# Mutations in a nanobody directed at a bacterial acyl carrier protein

A glutamine surrounded by valine and isoleucine side chains stood out in the helical binding site of the target, a bacterial acyl carrier protein. The binder was a 125-residue nanobody, numbered here sequentially rather than by an antibody scheme. All structures and outcomes were computed, and none was tested experimentally.

Target sequence: MDKETLKSKVLKVVSDVLPEIDVDNIDMSAELTKKYGINSVSVIQIIVALEQEFGILYEDSELALGLYYDMNDLVDSVAAKVK

Starting binder sequence: EVQLVESGGGLVQAGGSLRLFCAASGFTISNYLIAWLRQAPGKRREWVAYILPNGRTRYADSVRDRFTISRDNAKNTVSLQMNSLKPEDTAIYFCAAIDVNPRRARSGRGLEVHWGQGTQVTVSS

In the starting model, that glutamine, Q45, and the target's V17, V41, V48 and Q52 lay against the binder's CDR3 loop. CDR2 and framework residues covered target I44 and L63, while binder arginines paired with target E51 and D60. Each candidate was made from the best design so far, called the template, and compared with it.

## L111->I

Binder L111, in CDR3, rested against target V17 and Q45. Modeling suggested that, upon L111->I, the binder lost affinity for the target, and the template was kept. The candidate could not be placed reliably, so no contacts were available to explain the loss. Isoleucine branches closer to the backbone than leucine and may have fitted the loop less well.

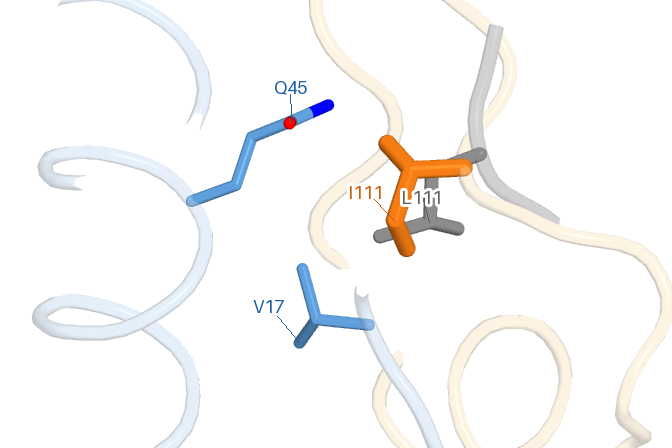
L111->I beside target V17 and Q45, with the old side chain in gray, the new one in orange and target residues in blue. The close-ups each come from a single predicted structure, whose polar contacts are dashed; the text goes by what most predictions agree on, which may be fewer bonds.

## Y50->W

Binder Y50, in CDR2, lay against target I44 and L63. With Y50->W, the predicted association seemed to hold, and tyrosine stayed in the template. Tryptophan touched the same residues, while target I44 gained contact with binder I98 and lost it with binder W47. The larger ring apparently rearranged the packing without improving it.

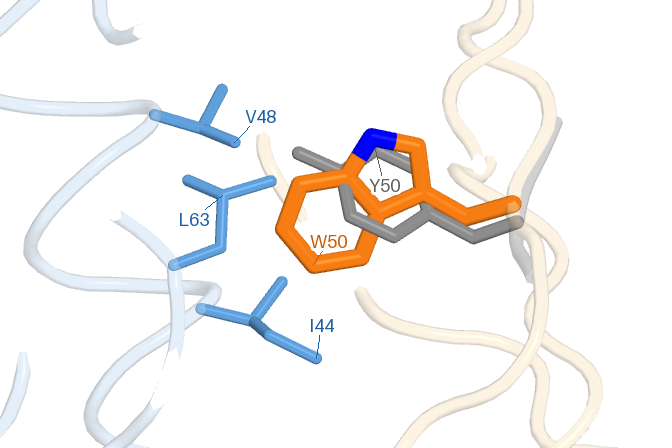
Y50->W with target I44, V48 and L63.

## A105->P and G108->A

In the binder's CDR3, A105 grazed target D16 and V17, and G108 just reached target P19. Taken together, A105->P and G108->A gave a candidate predicted to bind less tightly than the template, and neither was retained. No dependable pose emerged. Both mutations restrict the backbone and could have disturbed the loop's shape, but their effects were not separated.

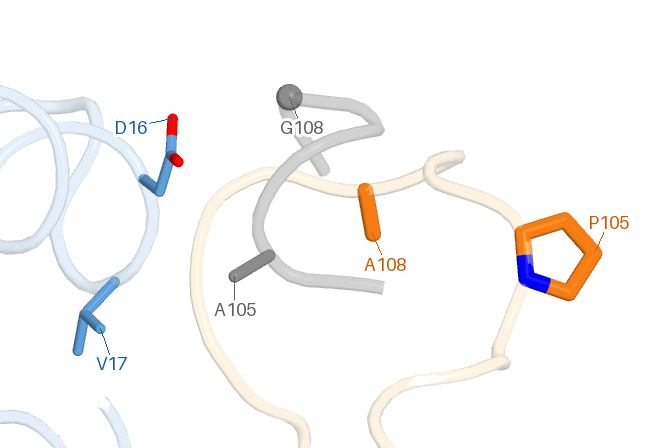
A105->P and G108->A laid onto the template's pose, near target D16 and V17.

## R56->Y

Binder R56, in CDR2, made only glancing contact with target L57. The modelled interface after R56->Y was plausibly less stable, so arginine remained. The candidate's position on the target was uncertain, and so light a contact hardly explained the result. Removing a positive charge near an acidic part of the target may have contributed.

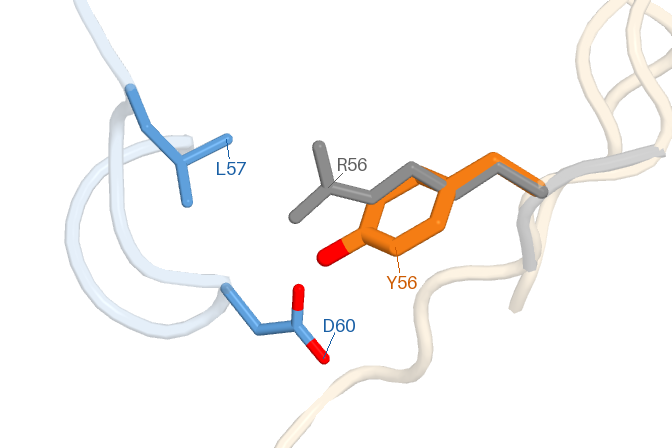
R56->Y with target L57 and D60.

## Y50->I

This mutation replaced the CDR2 tyrosine that contacted target I44 and L63 with a smaller, aliphatic residue. Modeling suggested that, upon Y50->I, the binder gained affinity, and the candidate became the template.

I50 still packed against target I44 but no longer against L63, and binder D61 lost its contact with target S61. These losses did not explain the gain. Since tryptophan had offered no advantage over tyrosine, a compact hydrophobic side chain may have let the surrounding surfaces settle together better than either ring did.

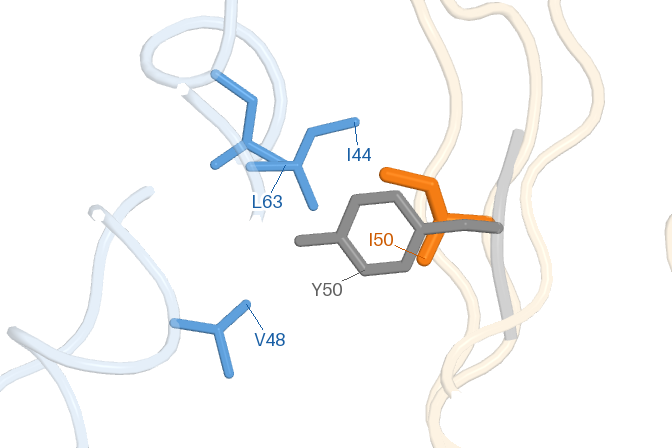
Y50->I with target I44, V48 and L63.

## D99->S

Binder D99, in CDR3, formed a hydrogen bond through its backbone to target Q45. With D99->S, the predicted association seemed to deteriorate, and the mutation was dropped.

Serine only brushed Q45. Binder P102 lost contact with target Q52, and binder W47 lost a hydrogen bond to the backbone of target L63, although binder L37 gained contact with target V41. Serine offers the same backbone atoms, so the aspartate side chain had probably helped indirectly, by holding the loop in position.

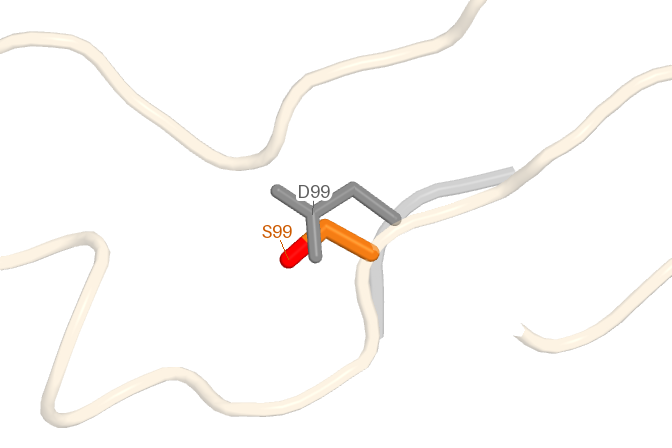
D99->S, with no target residue close enough to be drawn.

## V113->L

Binder V113, near the end of CDR3, sat against target V41. Taken alone, V113->L was predicted to make the binder hold the target less tightly, and valine was kept. Leucine still touched V41, and binder L37 gained contact with it too, so the contacts gave no clear reason for the decline. The longer side chain may have fitted this space less comfortably.

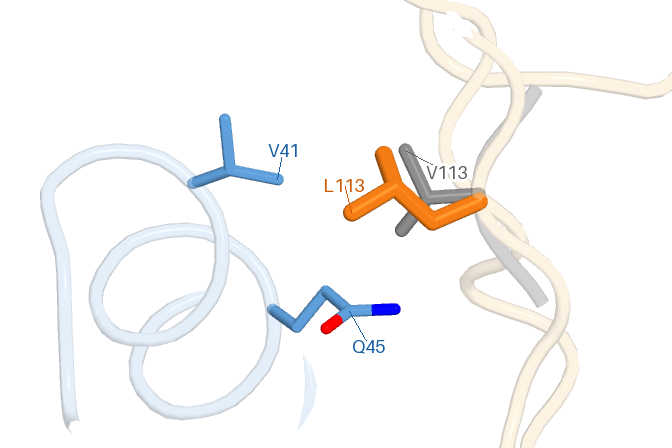
V113->L with target V41 and Q45.

## L111->W

In the template, the CDR3 residue L111 packed only against target V17. The computed interface after L111->W was plausibly more stable, and the mutation was carried forward alongside I50.

Tryptophan spread across target V17, Q45, V48, A49 and Q52, and its backbone formed hydrogen bonds with Q45 and the backbone of V17. Binder L37 gained contact with target V41, and the backbone of binder V100 bonded to target Q52. Hydrogen bonds from binder W47 to target L63 and from binder D99 to target Q45 were lost. In this template, broader coverage and better anchoring of the loop probably outweighed those losses.

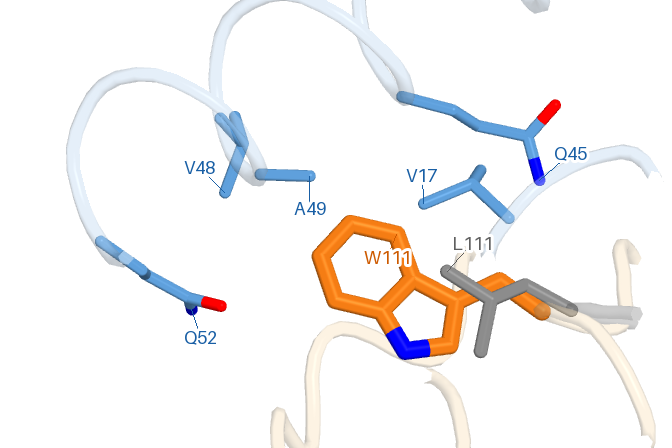
L111->W with target V17, Q45, V48, A49 and Q52.

## N54->D

Binder N54, in CDR2, had no persistent contact with the target. Modeling suggested that, upon N54->D, the binder retained its affinity, and the template was left unchanged. Aspartate likewise stayed clear of the target, presumably too far away for its charge to matter.

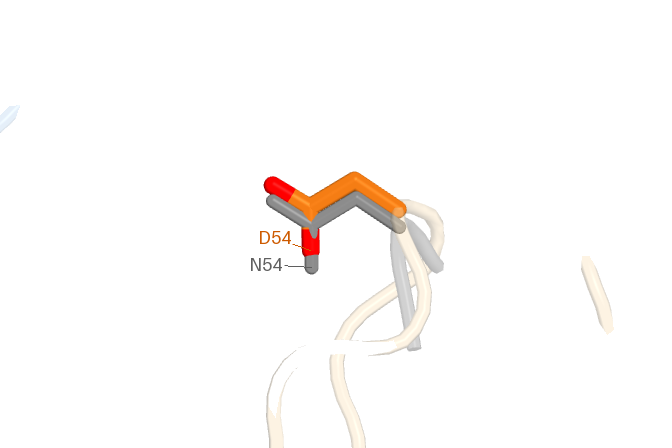
N54->D, with no target residue near enough to be shown.

## W111->G

Binder W111 spanned the target surface from V17 to Q52 and made backbone hydrogen bonds to V17 and Q45. With W111->G, the predicted association seemed to deteriorate sharply, and the template kept tryptophan.

Glycine preserved only the backbone bond to Q45, and binder P102 lost contact with target Q52. Removing the side chain probably uncovered a hydrophobic patch and made CDR3 more flexible, which would also account for the lost bond to V17.

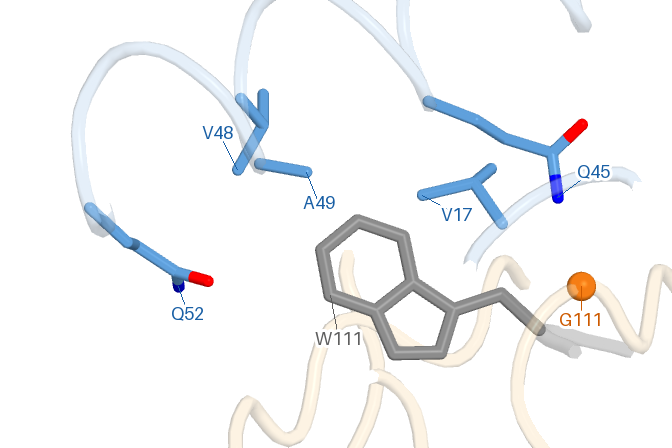
W111->G with target V17, Q45, V48, A49 and Q52.

## V100->F and G108->M

In CDR3, binder V100 touched target V48 and bonded through its backbone to target Q52, while binder G108 skimmed target P19. Taken as a pair, V100->F and G108->M gave a candidate expected to bind far less tightly than the template, and it was discarded.

F100 still touched V48 but lost the bond to Q52, and M108 found no lasting partner. Binder W111 also lost its backbone bond to target V17 and its packing against Q52. Added bulk at either position could have displaced the loop.

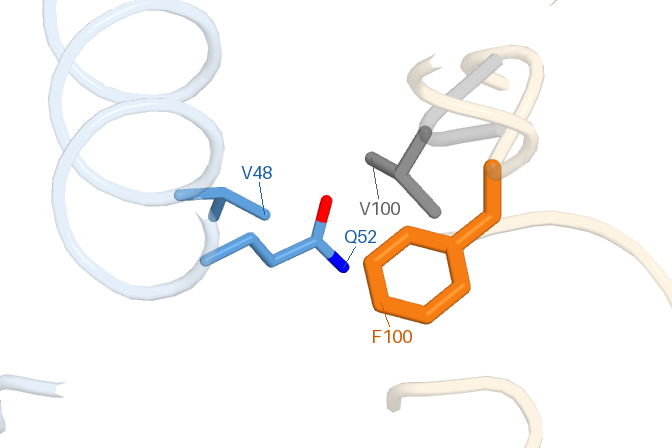
V100->F with target V48 and Q52.

## R56->Q and G110->I

In this template, binder R56 in CDR2 donated a hydrogen bond to the backbone of target Y58, and binder G110 in CDR3 shared a backbone hydrogen bond with target D16. The modelled interface after R56->Q and G110->I was plausibly much less stable, and neither mutation was kept.

Q56 made no consistent contact, and I110 only grazed D16. Binder W111 again lost its bond to target V17 and its contact with target Q52. A branched residue may have pushed CDR3 out of a conformation open to glycine, although the loss of the arginine could also have been responsible.

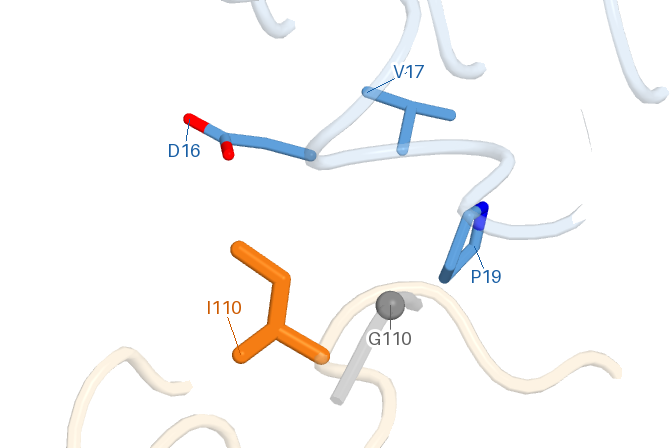
G110->I with target D16, V17 and P19.

## I98->L

Binder I98, near the start of CDR3, lay against target V41 and Q45. Modeling suggested that, upon I98->L, the binder gained affinity, and L98 joined I50 and W111 in the template.

Leucine reached target I44 as well as V41 and Q45, and the backbones of binder D99 and E112 gained hydrogen bonds to Q45. In exchange, binder L33 lost contact with I44, and binder W111 gave up its bond to Q45 and its contact with target Q52. Moving the branch point outward without adding volume probably matched the helix surface better.

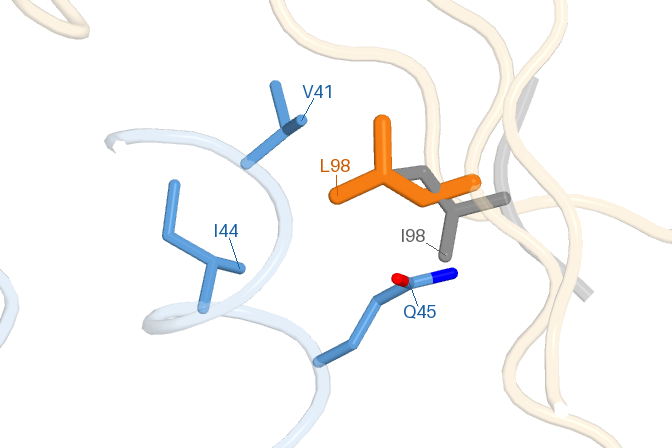
I98->L with target V41, I44 and Q45.

## R103->E and W111->L

In CDR3, binder R103 had no regular target contact, whereas binder W111 touched target V17, Q45 and A49 and shared a backbone hydrogen bond with V17. With R103->E and W111->L, the predicted association seemed to improve, and both mutations entered the template.

E103 also made no lasting contact, and L111 kept only the packing and backbone bond with V17, so the contacts did not account for the gain. The charge reversal may have affected the loop, or tryptophan may have become dispensable once L98 was present. Neither mutation was tested alone in this template.

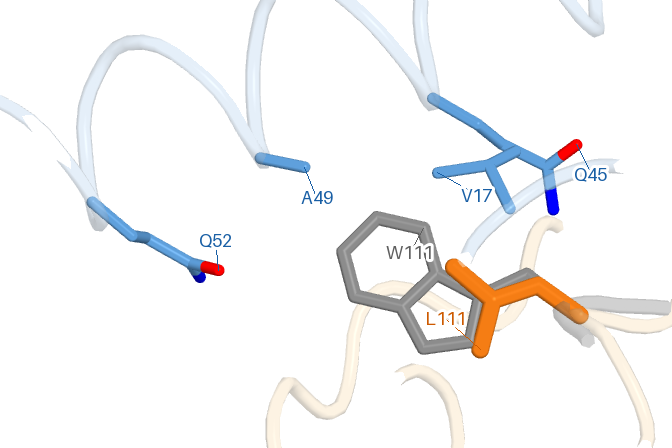
W111->L with target V17, Q45, A49 and Q52.

## R58->S

Binder R58, in CDR2, formed salt bridges with target E51 and D60, bonded to the backbone of target Y58 and E59, and lay against D60 and L63. Taken alone, the R58->S candidate was predicted to bind far less tightly than the template, and it was rejected. It had no reliable pose. Serine is short and neutral, and probably could not replace an arginine that linked acidic side chains and backbone carbonyls at once.

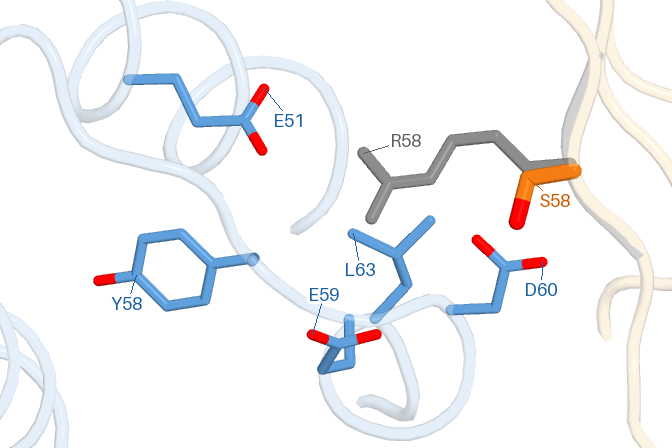
R58->S laid onto the template's pose, with target E51, Y58, E59, D60 and L63.

## I50->E and G110->P

Binder I50 in CDR2 now touched target L63 only lightly, and binder G110 in CDR3 brushed target D16, V17 and P19. The computed interface after I50->E and G110->P was plausibly far less stable, and the template stood.

The candidate could not be positioned with confidence. Glutamate would bring a negative charge to a hydrophobic patch bordered by acidic residues, while proline would stiffen the loop and remove a backbone hydrogen bond donor. Either could have caused the decline.

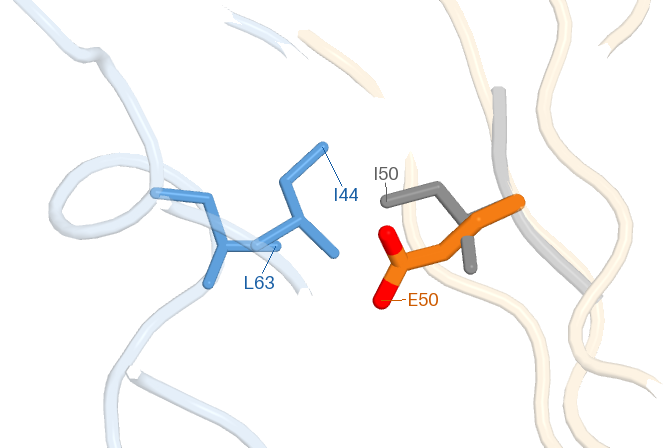
I50->E laid onto the template's pose, with target I44 and L63.

## L111->D

Binder L111 held target V17 through side-chain packing and a hydrogen bond between backbones. Modeling suggested that, upon L111->D, the binder lost much of its affinity, so leucine was retained.

Aspartate scarcely reached target V17 and Q45. Binder D99 and E112 lost their backbone bonds to Q45, and binder R58 lost its bond to target E59. Together with the glycine result, this suggested that the position needed a sizeable hydrophobic side chain to seat CDR3.

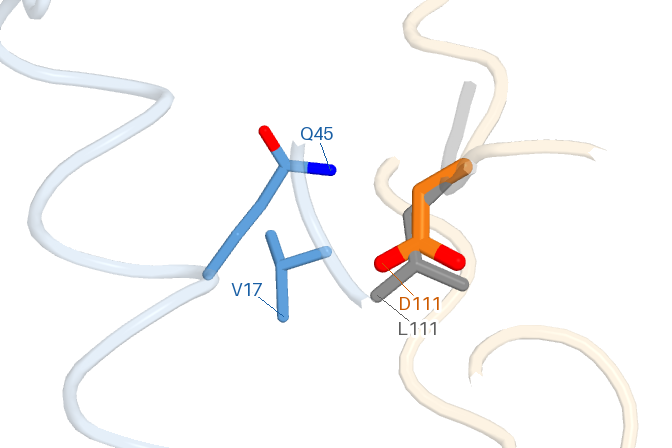
L111->D with target V17 and Q45.

## L98->F

Binder L98 sat among target V41, I44 and Q45. With L98->F, the predicted association seemed to deteriorate severely, and the mutation was not adopted. No trustworthy pose was obtained. Given the advantage of leucine over isoleucine, this space appeared sensitive to shape, and a rigid aromatic ring was probably too large for it.

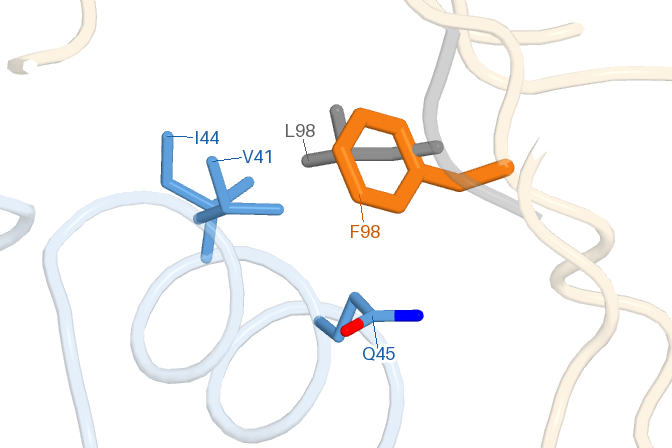
L98->F with target V41, I44 and Q45.

## V113->L in the L98 template

Binder V113 still contacted target V41 in the template that now carried L98 and E103. Taken alone in this setting, V113->L gave a candidate expected to bind far less tightly, and valine again stayed.

Leucine kept the V41 contact, while binder R58 lost its hydrogen bond to the backbone of target E59. That change hardly explained so large a decline. The unfavorable predictions in both templates were consistent with limited room beside V41.

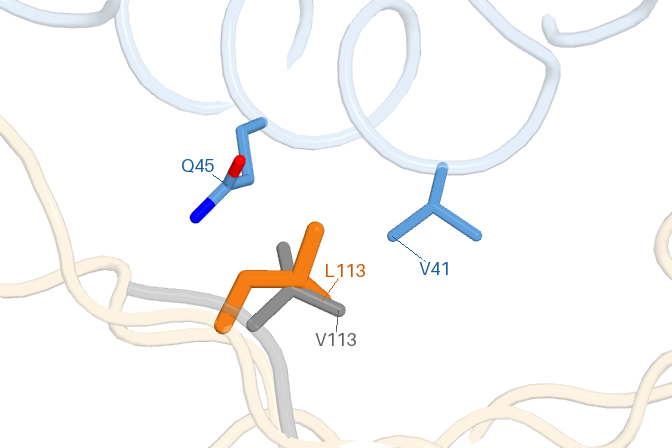
V113->L with target V41 and Q45.

## The final design

The best design overall was the candidate produced by R103->E and W111->L. It differed from the start by Y50->I, I98->L and R103->E, since position 111 had returned to leucine. It was predicted to bind far better than the starting nanobody, and its interface was modelled with confidence.

Final binder sequence: EVQLVESGGGLVQAGGSLRLFCAASGFTISNYLIAWLRQAPGKRREWVAIILPNGRTRYADSVRDRFTISRDNAKNTVSLQMNSLKPEDTAIYFCAALDVNPERARSGRGLEVHWGQGTQVTVSS

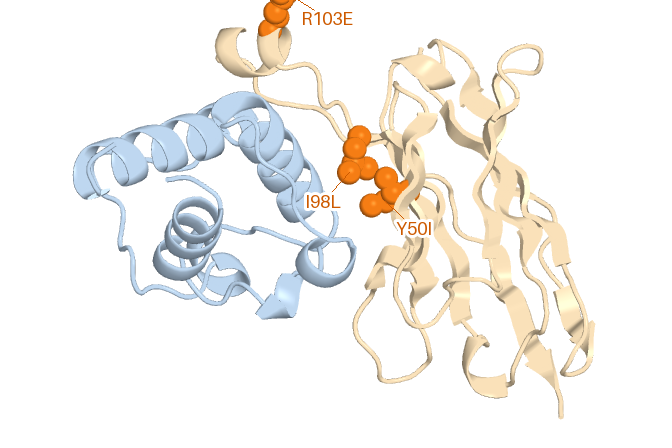
The whole final complex, with the target in pale blue, the binder in pale orange and side chains that differ from the start as orange spheres.

## What the predictions favored against this target

At the target's acidic patch, the predictions favored arginine at binder position 58, where it linked target E51, D60 and the nearby backbone. Binder R64 and Y59 also engaged D60, though neither was varied. Keeping binder R56 appeared prudent, as both candidates that replaced it fared worse.

On the hydrophobic surface, the predictions favored aliphatic side chains of matching shape: leucine at binder position 98 against target V41, I44 and Q45, valine at 113 against V41, and isoleucine at 50 near I44 and L63. Position 111 needed a substantial hydrophobic residue against target V17. Leucine and tryptophan each served, depending on the rest of the loop, whereas isoleucine, glycine and aspartate did not. The unvaried binder residues L33, L37, W47 and W115 supplied further packing.

The favored CDR3 also made backbone hydrogen bonds, from D99 and E112 to target Q45, from V100 to target Q52, and from L111 to target V17. The predictions argued against extra bulk at binder positions 98 and 113 and against serine at 58 or 99. They also cautioned against a negative charge at 50, an aromatic ring at 100, proline at 105 and replacement of G108 or G110, although that evidence came only from paired mutations.